# Designing a nanobody against a fungal Complex 1 LYR protein

The nanobody covers a mostly helical surface where arginines sit among aromatic and aliphatic side chains. That surface belongs to a Complex 1 LYR protein domain-containing protein from saccharomyceta, and the sequence used may be just one domain of it.

Target: MTKLSGLQKEVLALYRGWIRMTYRKPRETRPHFLSYIHEEFGKYRDLPRKDFTTVEHLLRVGNKRLKMYSSPDLKDVH

Starting nanobody (VHH): DVQLVESGGGLVHPGGSLRLSCAASGRTDGIMDMGWFRQAPGKDREFVAAIIWWVYLEYYADSVQGRFTISRDNDKNSVYLQMNSLKPEDTAVYYCAARRVTLGDDDDRDLFYWGRGTQVTVSS

Predicted starting complex, target first:
Amino acid sequence: MTKLSGLQKEVLALYRGWIRMTYRKPRETRPHFLSYIHEEFGKYRDLPRKDFTTVEHLLRVGNKRLKMYSSPDLKDVH
Amino acid sequence: DVQLVESGGGLVHPGGSLRLSCAASGRTDGIMDMGWFRQAPGKDREFVAAIIWWVYLEYYADSVQGRFTISRDNDKNSVYLQMNSLKPEDTAVYYCAARRVTLGDDDDRDLFYWGRGTQVTVSS
Repeated sequence: MTKLSGLQKEVLALYRGWIRMTYRKPRETRPHFLSYIHEEFGKYRDLPRKDFTTVEHLLRVGNKRLKMYSSPDLKDVH
Repeated sequence: DVQLVESGGGLVHPGGSLRLSCAASGRTDGIMDMGWFRQAPGKDREFVAAIIWWVYLEYYADSVQGRFTISRDNDKNSVYLQMNSLKPEDTAVYYCAARRVTLGDDDDRDLFYWGRGTQVTVSS
């Protein structure tokens, strides 16, 4: 329970980072980033809460992608 | 800038059910999560349940796990709390809360918004 609660905090932090990154993008492309975020996070809404290994892997991948998508040169996604 | 309006509170017998609703309006872009806190007389406000807005990931206080279910309406800025198997210790004012990401310099300065609260009383 405590470890799962810690992972929930990490999920919120990752989501916060993606939302803030989106609002630094051009206004006309923000909906594309929001759709991307919704689709990616939504893939795992049914993931068993106790599958800690998968959740930790997804957090690592998500943080790595956030760093890449945060580039000022990346202005849109499809 | 975010306005939260709760409804659905009332008086019920132990073992009964209630469904609380919270509607958000105003500047709702950037909402990270929404949820419920409660405050019983003479006690500190305590967390009940929350849902991450865009990914439908829900989490609960241990005291309500398995009895309460939080959900949201995908088409509206509304969140719901289904409260089953109610106990006298669930009696409290229930507050809707929303956390909105600040777009300023500091990520740790997320803003919390609170509703006025709705009374839930569980009594024989």

All structures and binding changes here are computed, and none has been checked by measurement. Numbering runs sequentially along each chain and follows no antibody scheme. Each trial makes one mutation in the template, meaning the best nanobody so far.

## CDR2 positions 52 and 56

Trial 1, Ile52→Phe, is predicted to strengthen binding. The starting nanobody has no reliably placed binding mode, whereas the mutant settles with Phe52 against the target's Leu12 and Tyr15. A broad, flat ring probably covers this hydrophobic patch better than a branched aliphatic chain. Phe52 goes into the template.

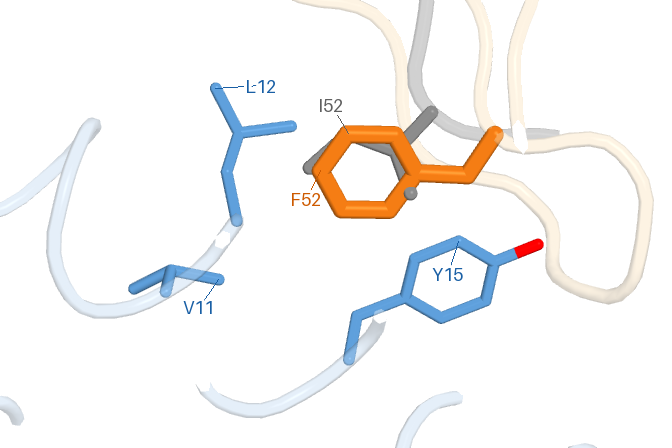
Ile52→Phe beside target Val11, Leu12 and Tyr15, with the old side chain in gray, the new one in orange and target residues in blue. The close-ups each come from a single predicted structure, whose polar contacts are dashed; the text counts only contacts that most of the models share.

Trial 2 makes Phe52→Val, and the modelled interaction gets weaker. The ring that lay against target Leu12 and Tyr15 is gone, and the docking becomes uncertain again. Valine, like isoleucine, seems to offer too little surface here, so Phe52 stays.

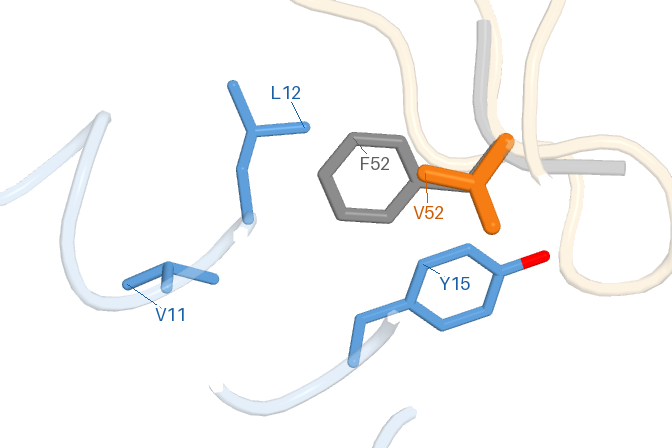
Phe52→Val, overlaid on the template's pose, with target Val11, Leu12 and Tyr15.

In trial 3, Tyr56→Leu leaves predicted binding about the same. Tyrosine rests against the target's His38 and Arg45, while leucine instead makes a backbone hydrogen bond to Arg45. The ring looks dispensable, but the swap earns no place in the template.

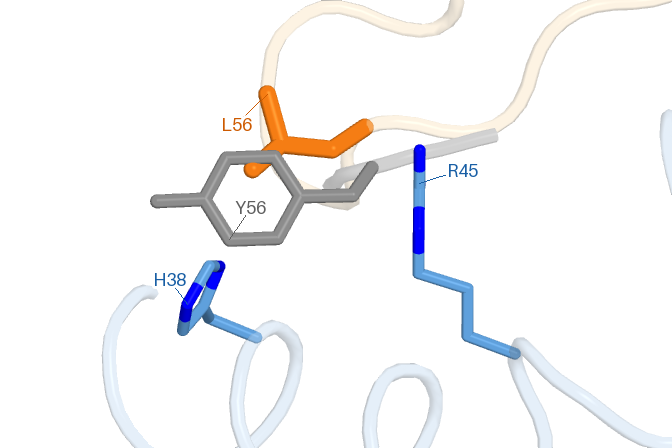
Tyr56→Leu near target His38 and Arg45.

Trial 4, Tyr56→Asp, comes out ahead in the prediction. Aspartate also trades the ring's contacts for a backbone hydrogen bond to target Arg45. Nearby, binder Val55 now meets target His38 and binder Leu57 meets target Tyr44, while binder Trp54 loses its backbone bond to His38.

Leucine made the Arg45 bond without benefit, so the gain may come from the loop's repacking or from negative charge near the arginine, although no salt bridge appears. Asp56 is carried forward.

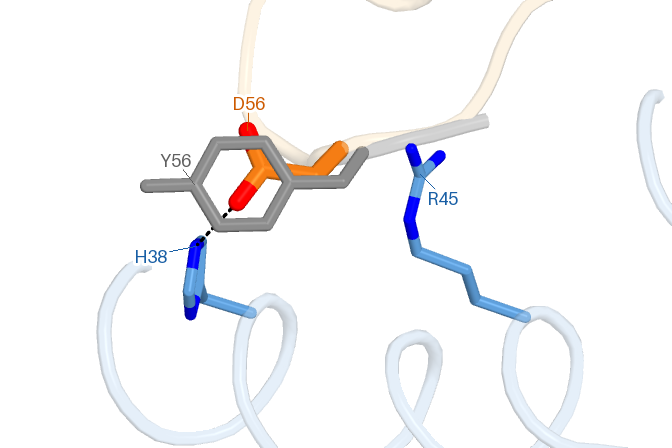
Tyr56→Asp near target His38 and Arg45.

## CDR1 and CDR3 residues

With Asp33→Gly in trial 5, the modelled interaction gets much weaker. Asp33 in CDR1 forms a salt bridge with the target's Arg16. Glycine has no side chain to do so, and the nanobody no longer finds a dependable position, which suggests that the charge pair anchors it.

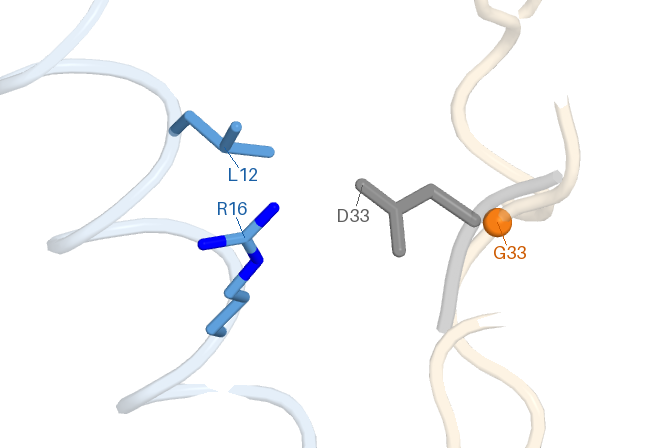
Asp33→Gly, overlaid on the template's pose, with target Leu12 and Arg16.

Trial 6, Thr102→Tyr, makes little difference to predicted binding. Neither side chain at this CDR3 position keeps in steady touch with the target. Binder Asp107 gains a backbone hydrogen bond to target Arg20 with no evident payoff, and the template keeps threonine.

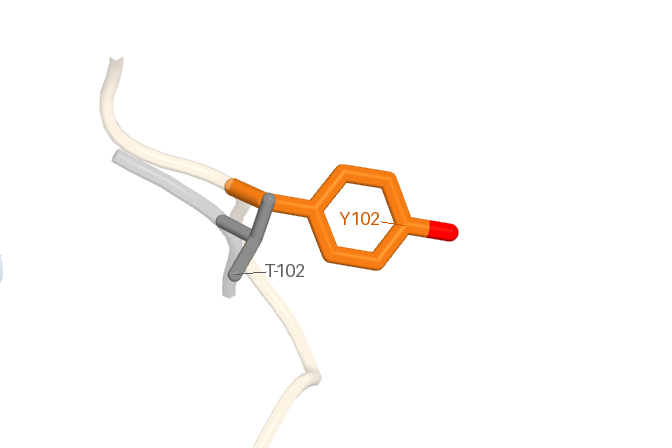
Thr102→Tyr, with no target residue close enough to draw.

Asp33→Lys, in trial 7, is predicted to weaken binding sharply. A positive side chain replaces the salt-bridge partner of target Arg16, and the placement again becomes unreliable. Repulsion may contribute, but the glycine result suggests that losing the carboxylate is damaging enough.

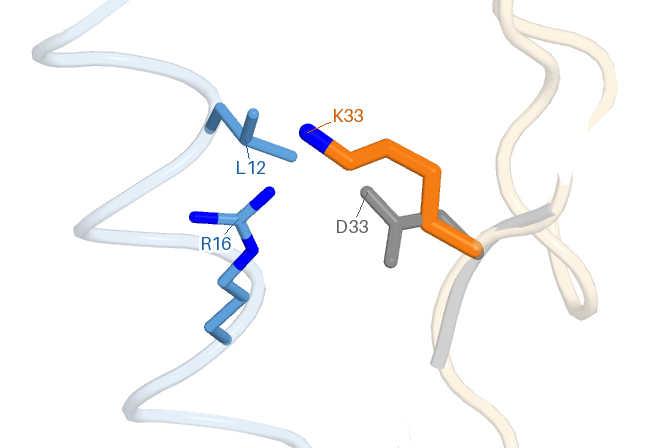
Asp33→Lys, overlaid on the template's pose, with target Leu12 and Arg16.

Trial 8, Met32→His, comes out far behind in the prediction. Met32 lies against target Arg16 and Ile19 and makes a backbone hydrogen bond to target Tyr15. Histidine keeps all this and adds packing with Tyr15, though binder Val55 loses touch with target His38. These contacts hardly explain so large a drop; a rigid, polar ring may simply fit less well than flexible methionine.

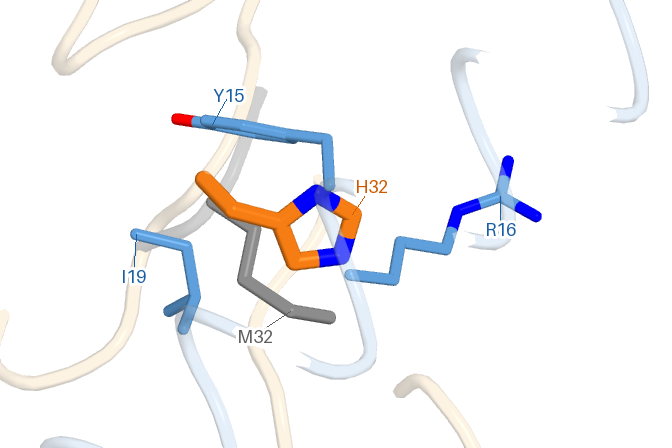
Met32→His among target Tyr15, Arg16 and Ile19.

## Around the edges of the site

In trial 9, Asp56→Thr makes the modelled interaction much weaker. Aspartate's backbone bond to target Arg45 gives way to a complex with no well-defined arrangement. Lost charge cannot be the whole reason, since neutral tyrosine and leucine both allowed docking. Threonine branches right beside the backbone and may disfavor the shape CDR2 needs.

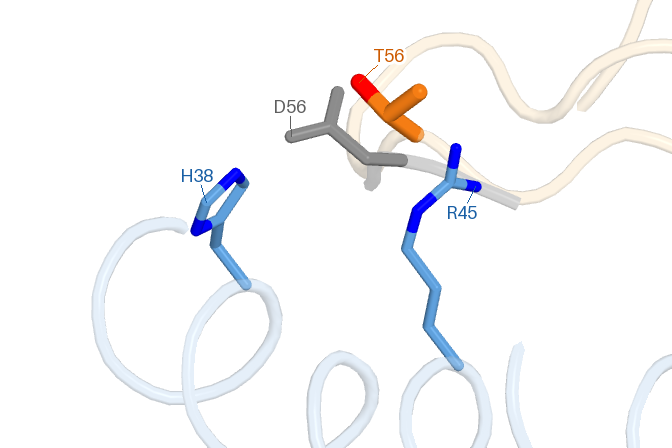
Asp56→Thr, overlaid on the template's pose, with target His38 and Arg45.

Trial 10, Tyr59→Asn, is predicted to weaken binding. Tyr59 in CDR2 reaches the target's Leu4, whereas asparagine makes no lasting contact. It is probably too short and polar to replace the ring, so tyrosine remains.

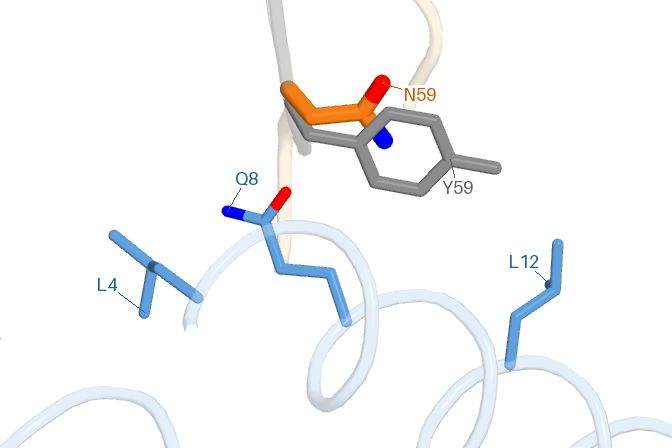
Tyr59→Asn near target Leu4, Gln8 and Leu12.

Arg99→Glu comes out behind in the prediction for trial 11. Arg99 in CDR3 presses against the target's Arg16 despite their like charges, and glutamate keeps that contact while adding a salt bridge. On paper this is better chemistry, so the contacts do not explain the loss. Possibly Arg99 helps organize the nanobody's own acidic CDR3.

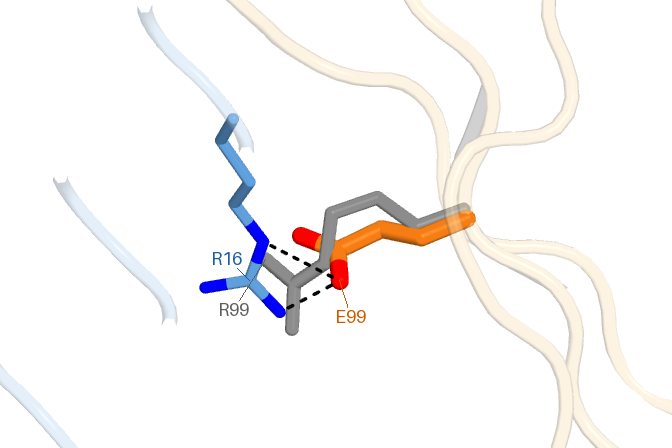
Arg99→Glu next to target Arg16.

For trial 12, Gly30→Pro, the prediction barely moves. This CDR1 position exchanges a backbone hydrogen bond to target Tyr23 for packing against the same residue, and binder Val55 loses contact with target His38. The changes appear to balance, and Gly30 stays.

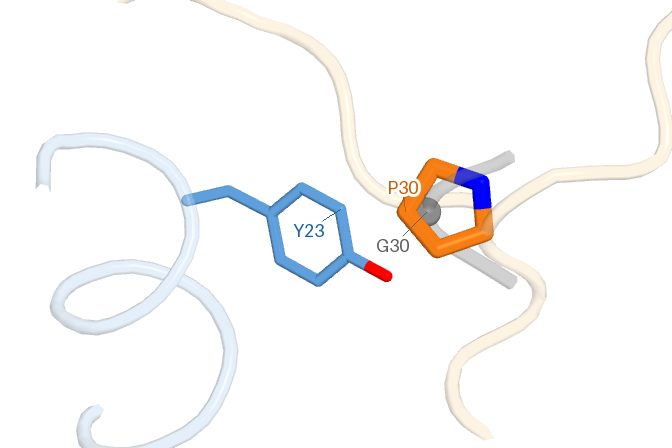
Gly30→Pro next to target Tyr23.

After Leu57→Phe in trial 13, the modelled interaction gets weaker. Leu57 in CDR2 nestles against the target's Phe41, Tyr44 and Arg45. Phenylalanine keeps Tyr44 and reaches target Val11, but gives up Phe41 and Arg45. Leucine's shape seems the better match for this spot.

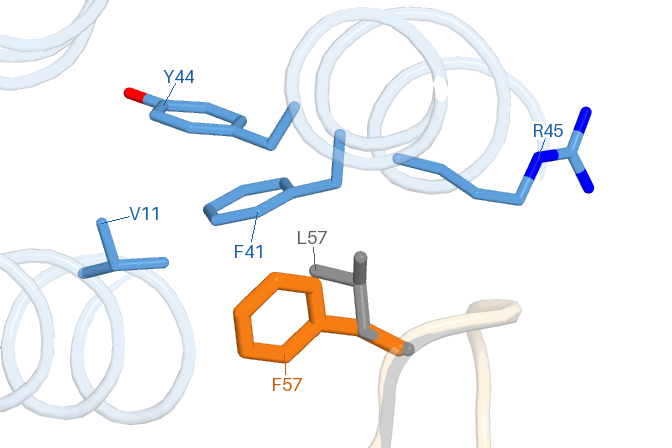
Leu57→Phe among target Val11, Phe41, Tyr44 and Arg45.

## Facing the target's Tyr15 to Arg20 stretch

Trial 14, Met32→Tyr, is predicted to weaken binding. Like histidine, tyrosine retains methionine's contacts and adds packing with target Tyr15. Its neighbors rearrange: binder Val101 shifts from target Tyr23 to Ile19, and binder Gly30 loses its bond to Tyr23. Binder Asp110 moves against target Arg16 as binder Arg99's like-charge encounter with it eases. Both rings lose to methionine, which suggests a need for a slim, adaptable side chain.

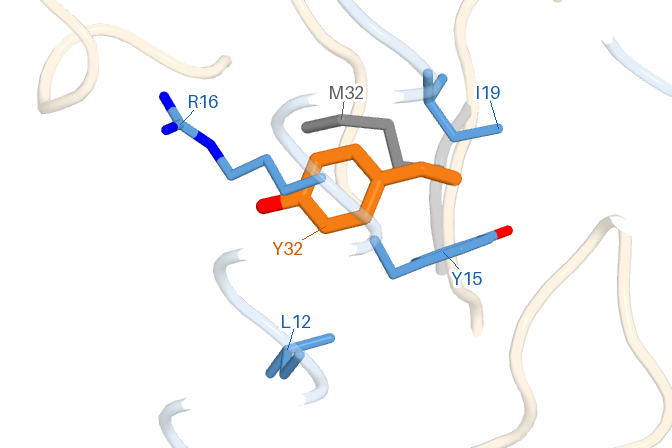
Met32→Tyr among target Leu12, Tyr15, Arg16 and Ile19.

With Trp54→Phe in trial 15, the modelled interaction gets much stronger. Trp54 in CDR2 contacts target Tyr15, Ile19 and Leu34, and its backbone hydrogen-bonds to Tyr15. Phenylalanine keeps that bond and the Ile19 and Leu34 contacts but drops the packing with Tyr15, while binder Asp33 now also touches target Leu12. The smaller ring may let the nanobody seat more snugly. Phe54 joins the template.

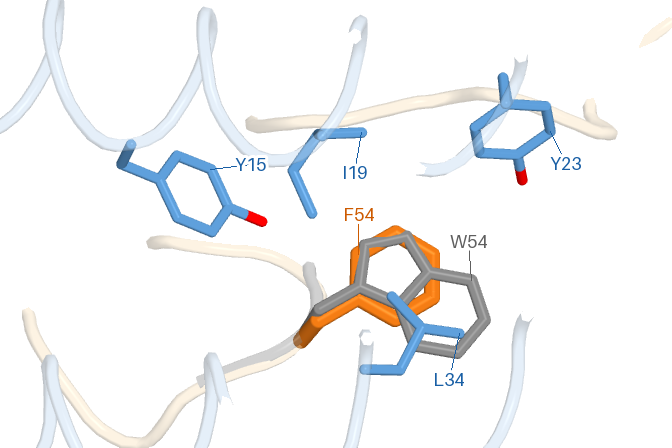
Trp54→Phe among target Tyr15, Ile19, Tyr23 and Leu34.

Trial 16, Asp110→Trp, falls far behind in the prediction. Asp110 in CDR3 forms a salt bridge with target Arg20, whereas tryptophan leans on target Arg16. Elsewhere, binder Leu57 gains contact with target Phe41, binder Tyr59 moves from target Gln8 to Leu12, and binder Asp33 loses Leu12. The new packing apparently cannot make up for the charge pair.

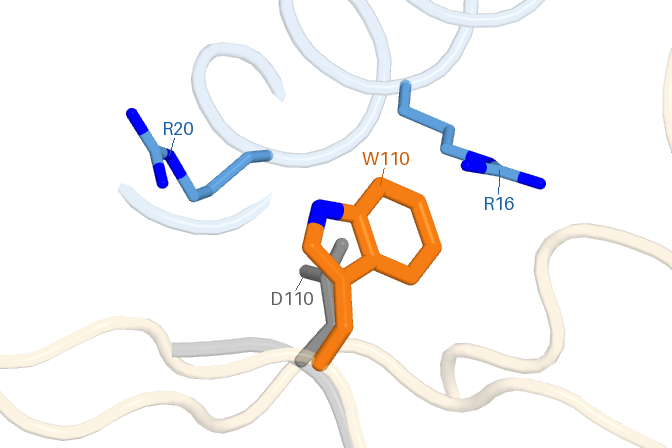
Asp110→Trp near target Arg16 and Arg20.

In trial 17, Asp33→Asn is predicted to weaken binding greatly. The salt bridge to target Arg16 disappears, and asparagine only grazes target Leu12, which aspartate sat against. Binder Asp110 picks up a bridge to Arg16, and binder Val55 loses target His38. Asparagine is nearly aspartate's shape, so together with glycine and lysine it points to a need for negative charge at position 33 itself.

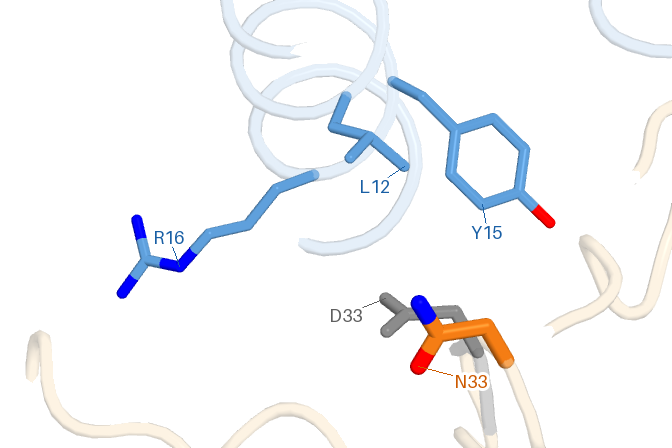
Asp33→Asn near target Leu12, Tyr15 and Arg16.

Trial 18 makes Phe54→Ser, and the modelled interaction gets far weaker. Serine packs against and hydrogen-bonds to target Tyr15 and adds a backbone bond to target His38, but abandons target Ile19 and Leu34. Binder Trp53 loses its backbone bond to Tyr15 and binder Asp33 loses target Leu12, while binder Asp105 gains a backbone bond to target Arg24. The new polar contacts seem a poor substitute for a hydrophobic ring of the right size.

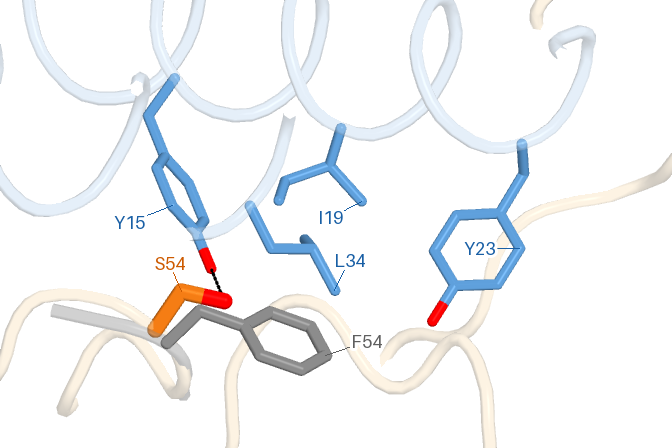
Phe54→Ser among target Tyr15, Ile19, Tyr23 and Leu34.

## The whole interface

The best design is the template from trial 15, carrying Ile52→Phe, Trp54→Phe and Tyr56→Asp. It comes out far ahead of the starting nanobody in the prediction, and its interface is modelled with confidence.

Final nanobody: DVQLVESGGGLVHPGGSLRLSCAASGRTDGIMDMGWFRQAPGKDREFVAAIFWFVDLEYYADSVQGRFTISRDNDKNSVYLQMNSLKPEDTAVYYCAARRVTLGDDDDRDLFYWGRGTQVTVSS

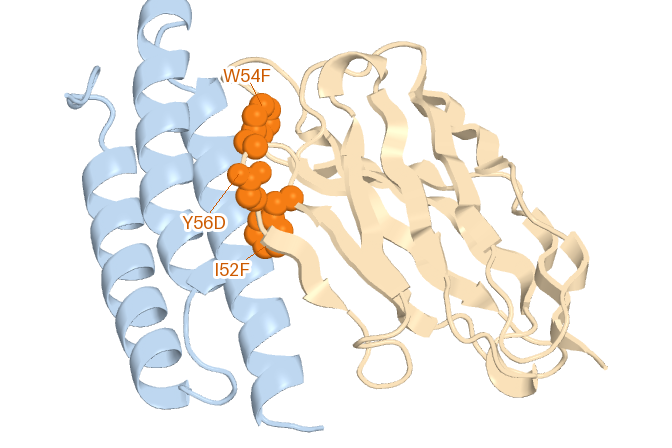
The final complex, with the target in pale blue, the nanobody in pale orange and the side chains that differ from the start as orange spheres.

The predictions favor a hydrophobic CDR2 shaped to the target's helices. Binder Phe52 covers target Val11, Leu12 and Tyr15, and binder Phe54 covers target Ile19 and Leu34. Binder Val55, Leu57 and Tyr59 extend that cover toward target Phe41, Tyr44 and Gln8, respectively. Target Tyr15 also takes backbone hydrogen bonds from binder Met32, Trp53 and Phe54.

Beside this core, the models favor carboxylates facing the target's arginines: binder Asp33 with Arg16 and binder Asp110 with Arg20. Binder Asp108 pairs with target Arg24 too, though it was never varied. Aspartate is the best residue tried at binder position 56, even without a steady contact in the final model, while the substitutions tried at 30 and 102 matter little.

On the nanobody, the predictions argue against removing the charge at 33 or 110, putting rings at 32 or 57, and using threonine at 56 or small side chains at 52, 54 or 59. They also favor keeping Arg99 over glutamate, so an extra salt bridge is no guarantee of a better design.